Target, the eukaryotic small nuclear ribonucleoprotein E: MSGRQQRVMIQPINVIFRHLQQQTRVSLWLYDNVEYRLEGKIIGFDEFMNVTLADAEEVHMNAQKDRKPLGRLLLKGDNITLIQPAM

Starting design, a 79-residue minibinder: PGERASEAEIKKILRLVRRLAKQKKREGVKLEESDFEELERLARKELEKAEKPGALRAGKKVFARFMAEKDPEIVAINP

Structure prediction before any mutation:
Amino acid sequence: MSGRQQRVMIQPINVIFRHLQQQTRVSLWLYDNVEYRLEGKIIGFDEFMNVTLADAEEVHMNAQKDRKPLGRLLLKGDNITLIQPAM
Amino acid sequence: PGERASEAEIKKILRLVRRLAKQKKREGVKLEESDFEELERLARKELEKAEKPGALRAGKKVFARFMAEKDPEIVAINP
Repeated sequence: MSGRQQRVMIQPINVIFRHLQQQTRVSLWLYDNVEYRLEGKIIGFDEFMNVTLADAEEVHMNAQKDRKPLGRLLLKGDNITLIQPAM
Repeated sequence: PGERASEAEIKKILRLVRRLAKQKKREGVKLEESDFEELERLARKELEKAEKPGALRAGKKVFARFMAEKDPEIVAINP
């Protein structure tokens, strides 16, 4: 309540919806795996944060390993750590 | 007895947090020392909860929440 601006938490659903609308290719971090991230376009999601990706790829943190195409897949929200734009 | 285990667990969490920060640094996002102080505070608070997730999950949870606060393009998915 001072003059300092408090950051307002943006609802997670709103950010995911923006990525879907803009067809942003995103990178998803997983809770149970540190060896790779998933990349893809969000084509659907629900209130439980389950997310459907199109043109998905396995992108390894070891850059010597090739990306693995996965096509379309559903990710359970409880395994997703965060979603960010792909580089 | 439980207090000693908690300190070992916090060290595991902080090691993971710093590893994730290095990954973000390679992606062009630089965290300042004050950010690491806040991350440590959040990690200790997470460990105080009745639920005690493993260090890997707890560290990722804390880091994801922190990053989502800093970047409106990032969304953290919490259980």

The site centres on the target's strands and adjoining loops. Binder helix 1 meets target W29, R37 and Q84, while helix 3 lies against target W29, Y31 and T81. The binder's C-terminal loop pairs its backbone with that of target T81 and I83 and reaches P12, V15 and R18 on a target helix. All structures and outcomes here are model predictions, and none comes from experiment. Each design is made from, and compared with, the best one so far, called the incumbent.

L56Y, in binder helix 3, ranks about level with the starting design, which remains the incumbent. The leucine only grazes target Y31, and the tyrosine brushes Y31 and V34 without settling against either. Some contacts of the binder's C-terminal loop also drop away, at no evident net cost.

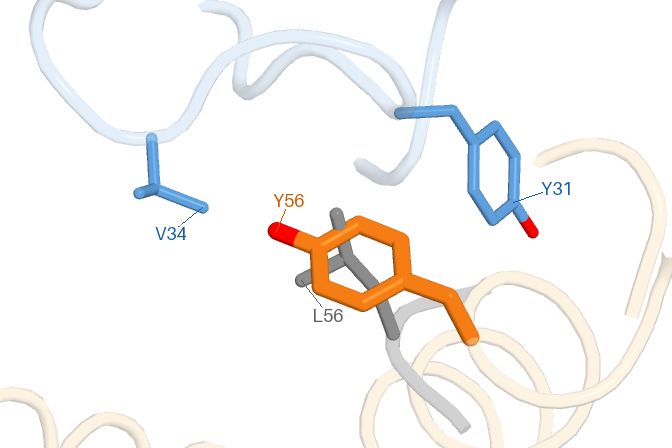
L56Y beside target Y31 and V34, with the old side chain in gray, the new one in orange and target residues in blue. These views use one predicted model apiece and draw its polar contacts as dashes; some don't hold up in repeat predictions, and the text doesn't count them.

D71T, at the start of the binder's C-terminal loop, is expected to hurt. The aspartate makes only glancing contact with target R7, yet with threonine the binder cannot be placed reliably. The aspartate may help shape the exit from helix 3, a role that target contacts would not reveal.

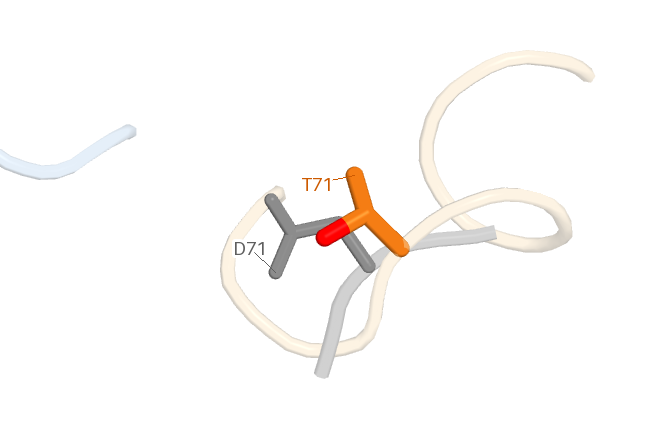
D71T, with no target residue near enough to be drawn.

K24H, in binder helix 1, is predicted to diminish binding. The lysine lies against target W29 and hydrogen-bonds to Q84, whereas the histidine design has no dependable binding pose. A shorter, stiffer side chain may be unable to follow the tryptophan surface as the flexible lysine does.

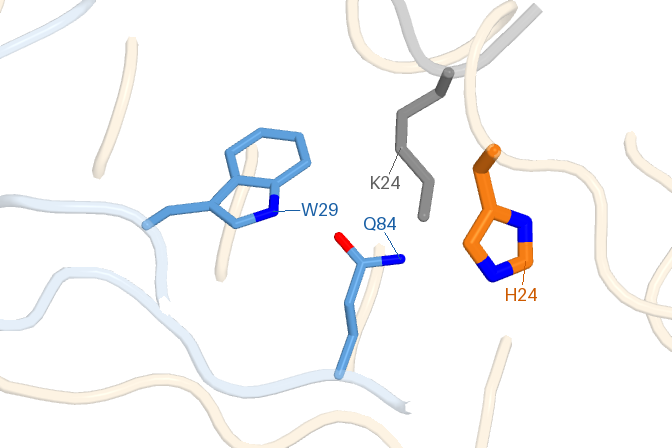
K24H with target W29 and Q84.

R57L, in binder helix 3, ranks lower. The arginine rests on target Y31 and donates a hydrogen bond to the backbone of target D78. A leucine side chain has less reach and no donor, which may be why the model no longer settles on a pose.

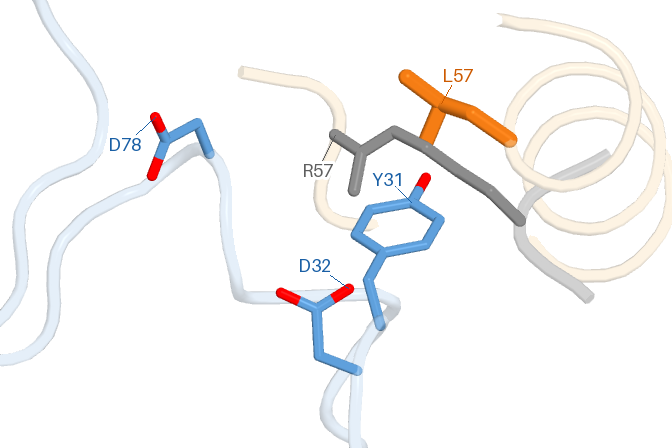
R57L laid onto the earlier design's pose, with target Y31, D32 and D78.

E27H, in binder helix 1, is expected to give a weaker binder. The glutamate forms a salt bridge with target R37 and a hydrogen bond to Q84, while the histidine holds no lasting contact. New interactions along helix 3, including a salt bridge from binder R57 to target D32, apparently do not make up the loss.

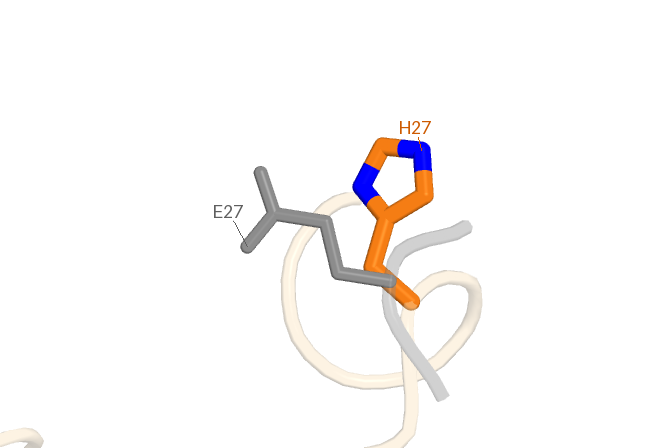
E27H, with the old binder laid onto the new pose and no target residue close enough to draw.

K61W, in binder helix 3, leaves the ranking essentially unchanged and is not kept. The lysine skims target Y31, and the tryptophan finds no steady partner despite its size. Elsewhere, binder L16 gains contact with target V34 while the C-terminal loop loses some of its own.

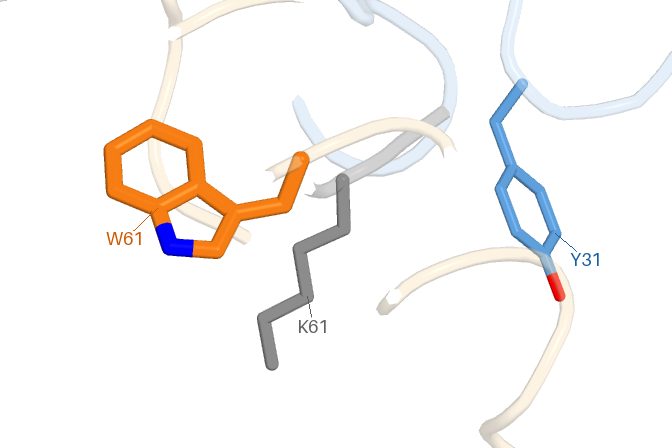
K61W with target Y31.

L20W, in binder helix 1, is expected to hurt. Both side chains sit against target W29, so the larger ring adds no new partner. Binder F63 gains target L82, but binder I74 and V75 lose their packing against target Q84 and I83, suggesting that the extra bulk disturbs the fit.

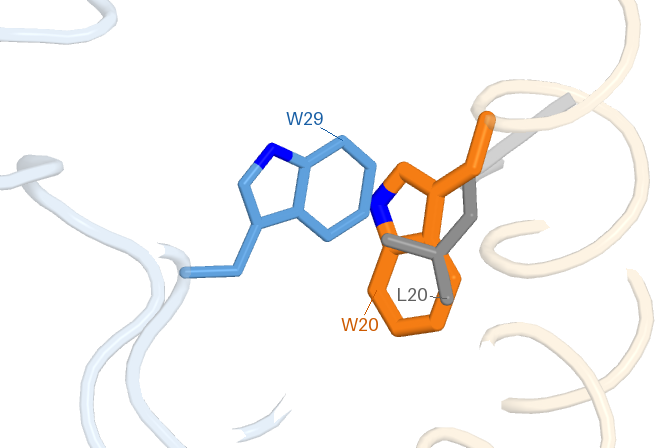
L20W with target W29.

D71L, in the binder's C-terminal loop, ranks far lower. The light contact with target R7 gives way to a complex with no reliable pose. Since threonine and leucine both fall short, the aspartate's charge or its influence on local conformation probably matters, though the contacts do not explain so large an effect.

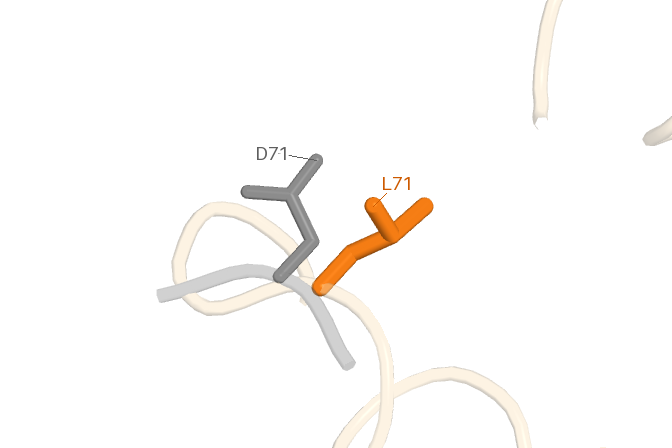
D71L, with no target residue within drawing range.

K61R, in binder helix 3, is predicted to make little difference, and the starting design is still the incumbent. Arginine keeps both the positive charge and the marginal contact with target Y31. Added packing between binder L56 and target V34 brings no clear benefit.

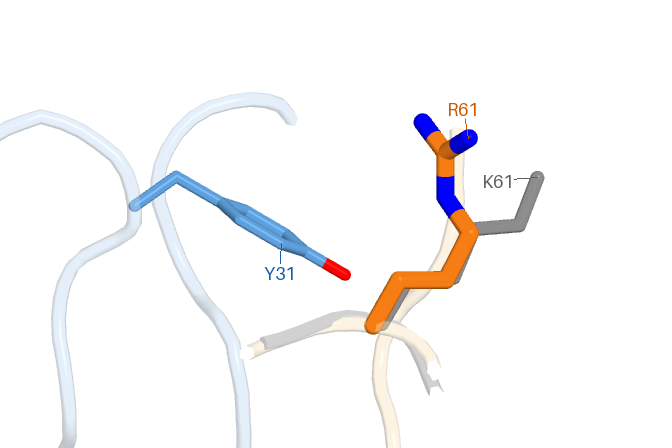
K61R with target Y31.

K60L, in binder helix 3, is predicted to boost binding and becomes the incumbent. The lysine lies against target Y31 and hydrogen-bonds to the backbone of target L30, Y31 and N33. Leucine gives up those bonds but keeps the packing, and binder K61 now also rests on Y31. The gain comes despite other losses, including the bond from binder E27 to target Q84. A plausible reading is that a nonpolar side chain suits this spot because it avoids the cost of stripping water from a charge.

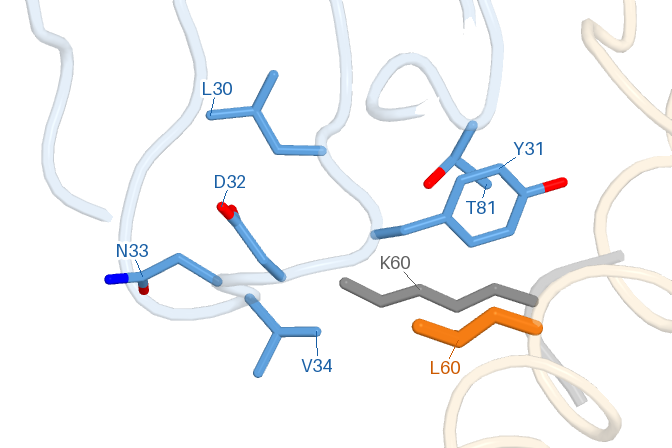
K60L with target L30, Y31, D32, N33, V34 and T81.

L60F ranks about the same as the new incumbent, so leucine stays. The phenylalanine extends this binder position's packing from target Y31 to V34, and further contacts appear elsewhere, but binder A64 loses target L82. The spot seems to accept a larger hydrophobic group without rewarding it.

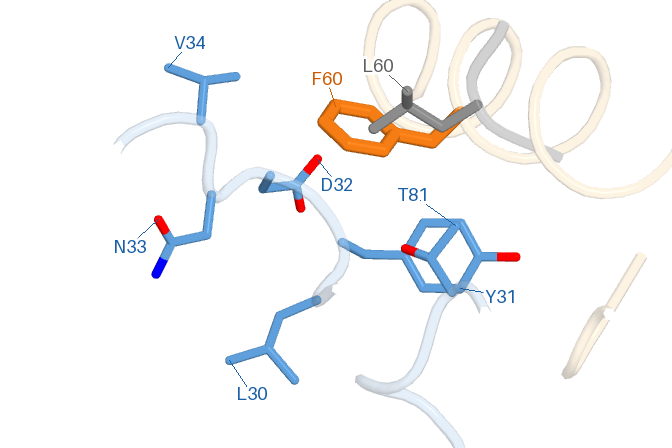
L60F with target L30, Y31, D32, N33, V34 and T81.

F63M, in binder helix 3, is expected to give a weaker binder. Methionine still meets target W29, as phenylalanine does, and binder L16 and I77 even gain contacts, so the list of partners does not explain the drop. A flat, rigid ring may simply match the tryptophan better than a flexible chain.

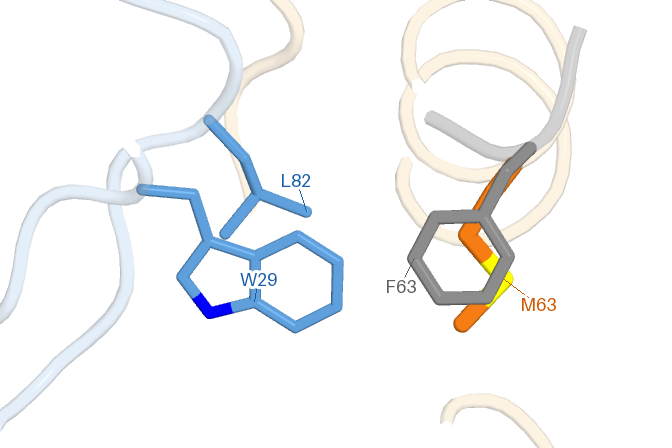
F63M with target W29 and L82.

L42K, in binder helix 2, ranks higher and is carried forward alongside K60L. Neither residue engages the target steadily and the other contacts are unchanged, so the interface offers no explanation. One possibility is that lysine suits the binder's own helix, where E38 and E46 lie a turn to either side.

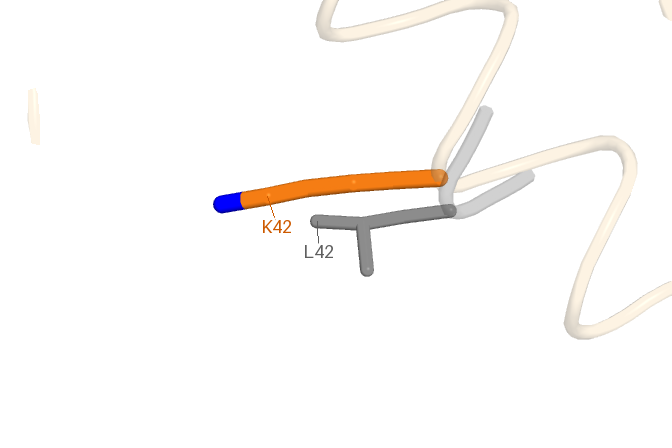
L42K, with no target residue near enough to be shown.

K24L, in binder helix 1, is expected to help, and it joins K60L+L42K in the incumbent. Leucine keeps the contact with target W29 and gives up the hydrogen bond to target Q84, which bonds to binder E27 again. Read together with K24H, this suggests that the useful part of the lysine is its aliphatic stem, a surface that leucine supplies without the charge.

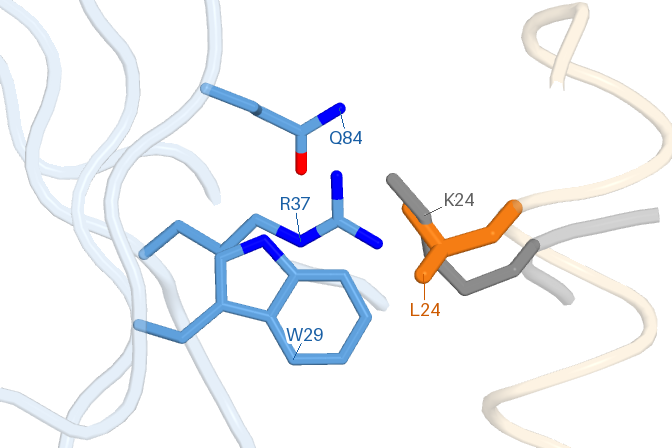
K24L with target W29, R37 and Q84.

L60A, in binder helix 3, is predicted to diminish binding sharply. Alanine still touches target Y31, but a methyl group can cover much less of the ring than leucine. Binder N78 gains packing against Y31, while binder Q23 loses its hydrogen bond to target R37. Position 60 therefore appears to need bulk as well as nonpolar character.

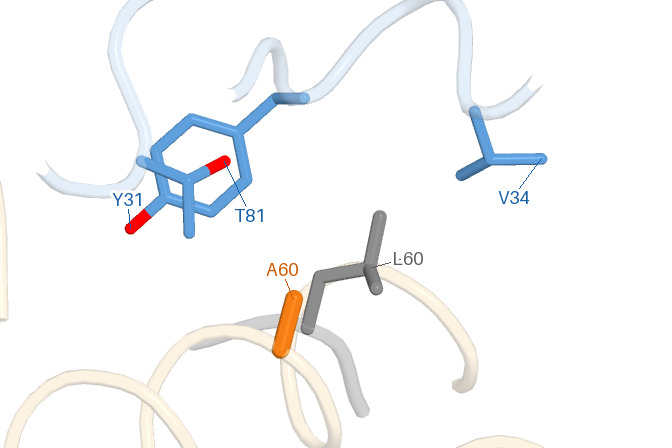
L60A with target Y31, V34 and T81.

E27K, in binder helix 1, ranks lower. The salt bridge to target R37 and the hydrogen bond to Q84 disappear, and the lysine only skirts target Q84, A86 and M87. Binder L16 also loses target V34. As with E27H, removing the acid that pairs with R37 is the likely cause, and here like charges may also repel.

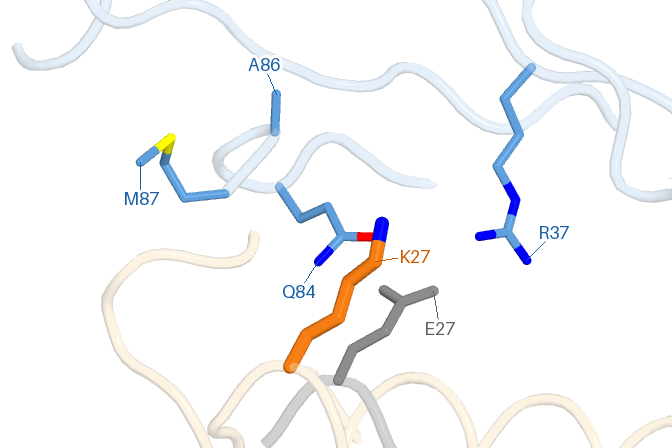
E27K with target R37, Q84, A86 and M87.

F63A, in binder helix 3, is expected to give a much weaker binder. The ring's contact with target W29 is lost, and alanine has no consistent partner. Binder Q23 also loses its bond to target R37, although binder V75 regains target I83. The plain drop with methionine and the large one with alanine suggest that both size and ring shape count here.

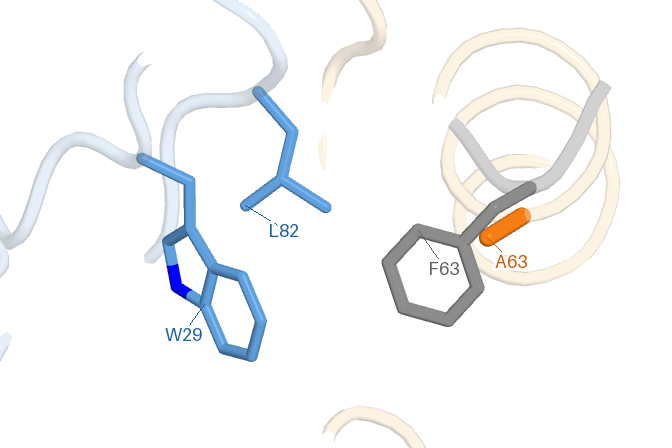
F63A with target W29 and L82.

E73L, in the binder's C-terminal loop, is expected neither to help nor to hurt, and the incumbent stands. Leucine keeps the contact with target P85 but cannot form the glutamate's salt bridge with target R18. That bridge may contribute little, or nonpolar packing on the proline may offset its loss.

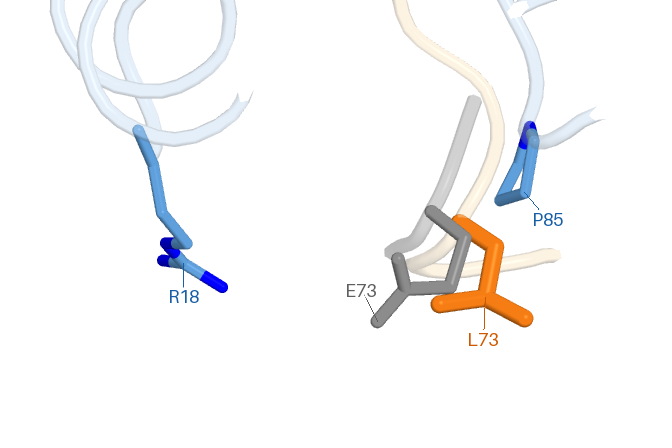
E73L with target R18 and P85.

The best design overall is K24L+L42K+K60L, which ranks far higher than the starting design and has a confidently predicted interface.

Its sequence is: PGERASEAEIKKILRLVRRLAKQLKREGVKLEESDFEELERKARKELEKAEKPGALRAGLKVFARFMAEKDPEIVAINP

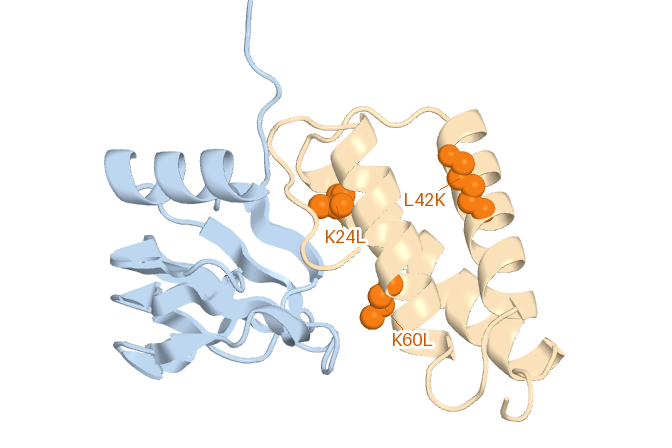
The whole final complex, with the target in pale blue, the binder in pale orange and the side chains of K24L+L42K+K60L as orange spheres.

The predictions favor a binder that covers target W29 and Y31 with nonpolar side chains of the right size. Around W29, that means leucine at binder positions 20 and 24 and phenylalanine at 63. Against Y31, it means a substantial hydrophobic residue at binder position 60, where leucine and phenylalanine do about equally well. The favored polar anchors are binder E27, paired with target R37 and Q84, and binder R57, which lies on Y31 and reaches the backbone of target D78. Binder V75 and I77 hold the backbone pairing with target I83 and T81, although neither is tested by substitution. With little or no target contact, aspartate at binder position 71 and lysine at 42 are also preferred, for reasons that remain uncertain.

The changes to avoid in the binder are shrinking position 60 or 63 to alanine, trading the ring at 63 for methionine, placing tryptophan at 20 or histidine at 24, and giving up E27, R57 or D71. Binder positions 56, 61 and 73 tolerate the substitutions tried, with no predicted gain in binding.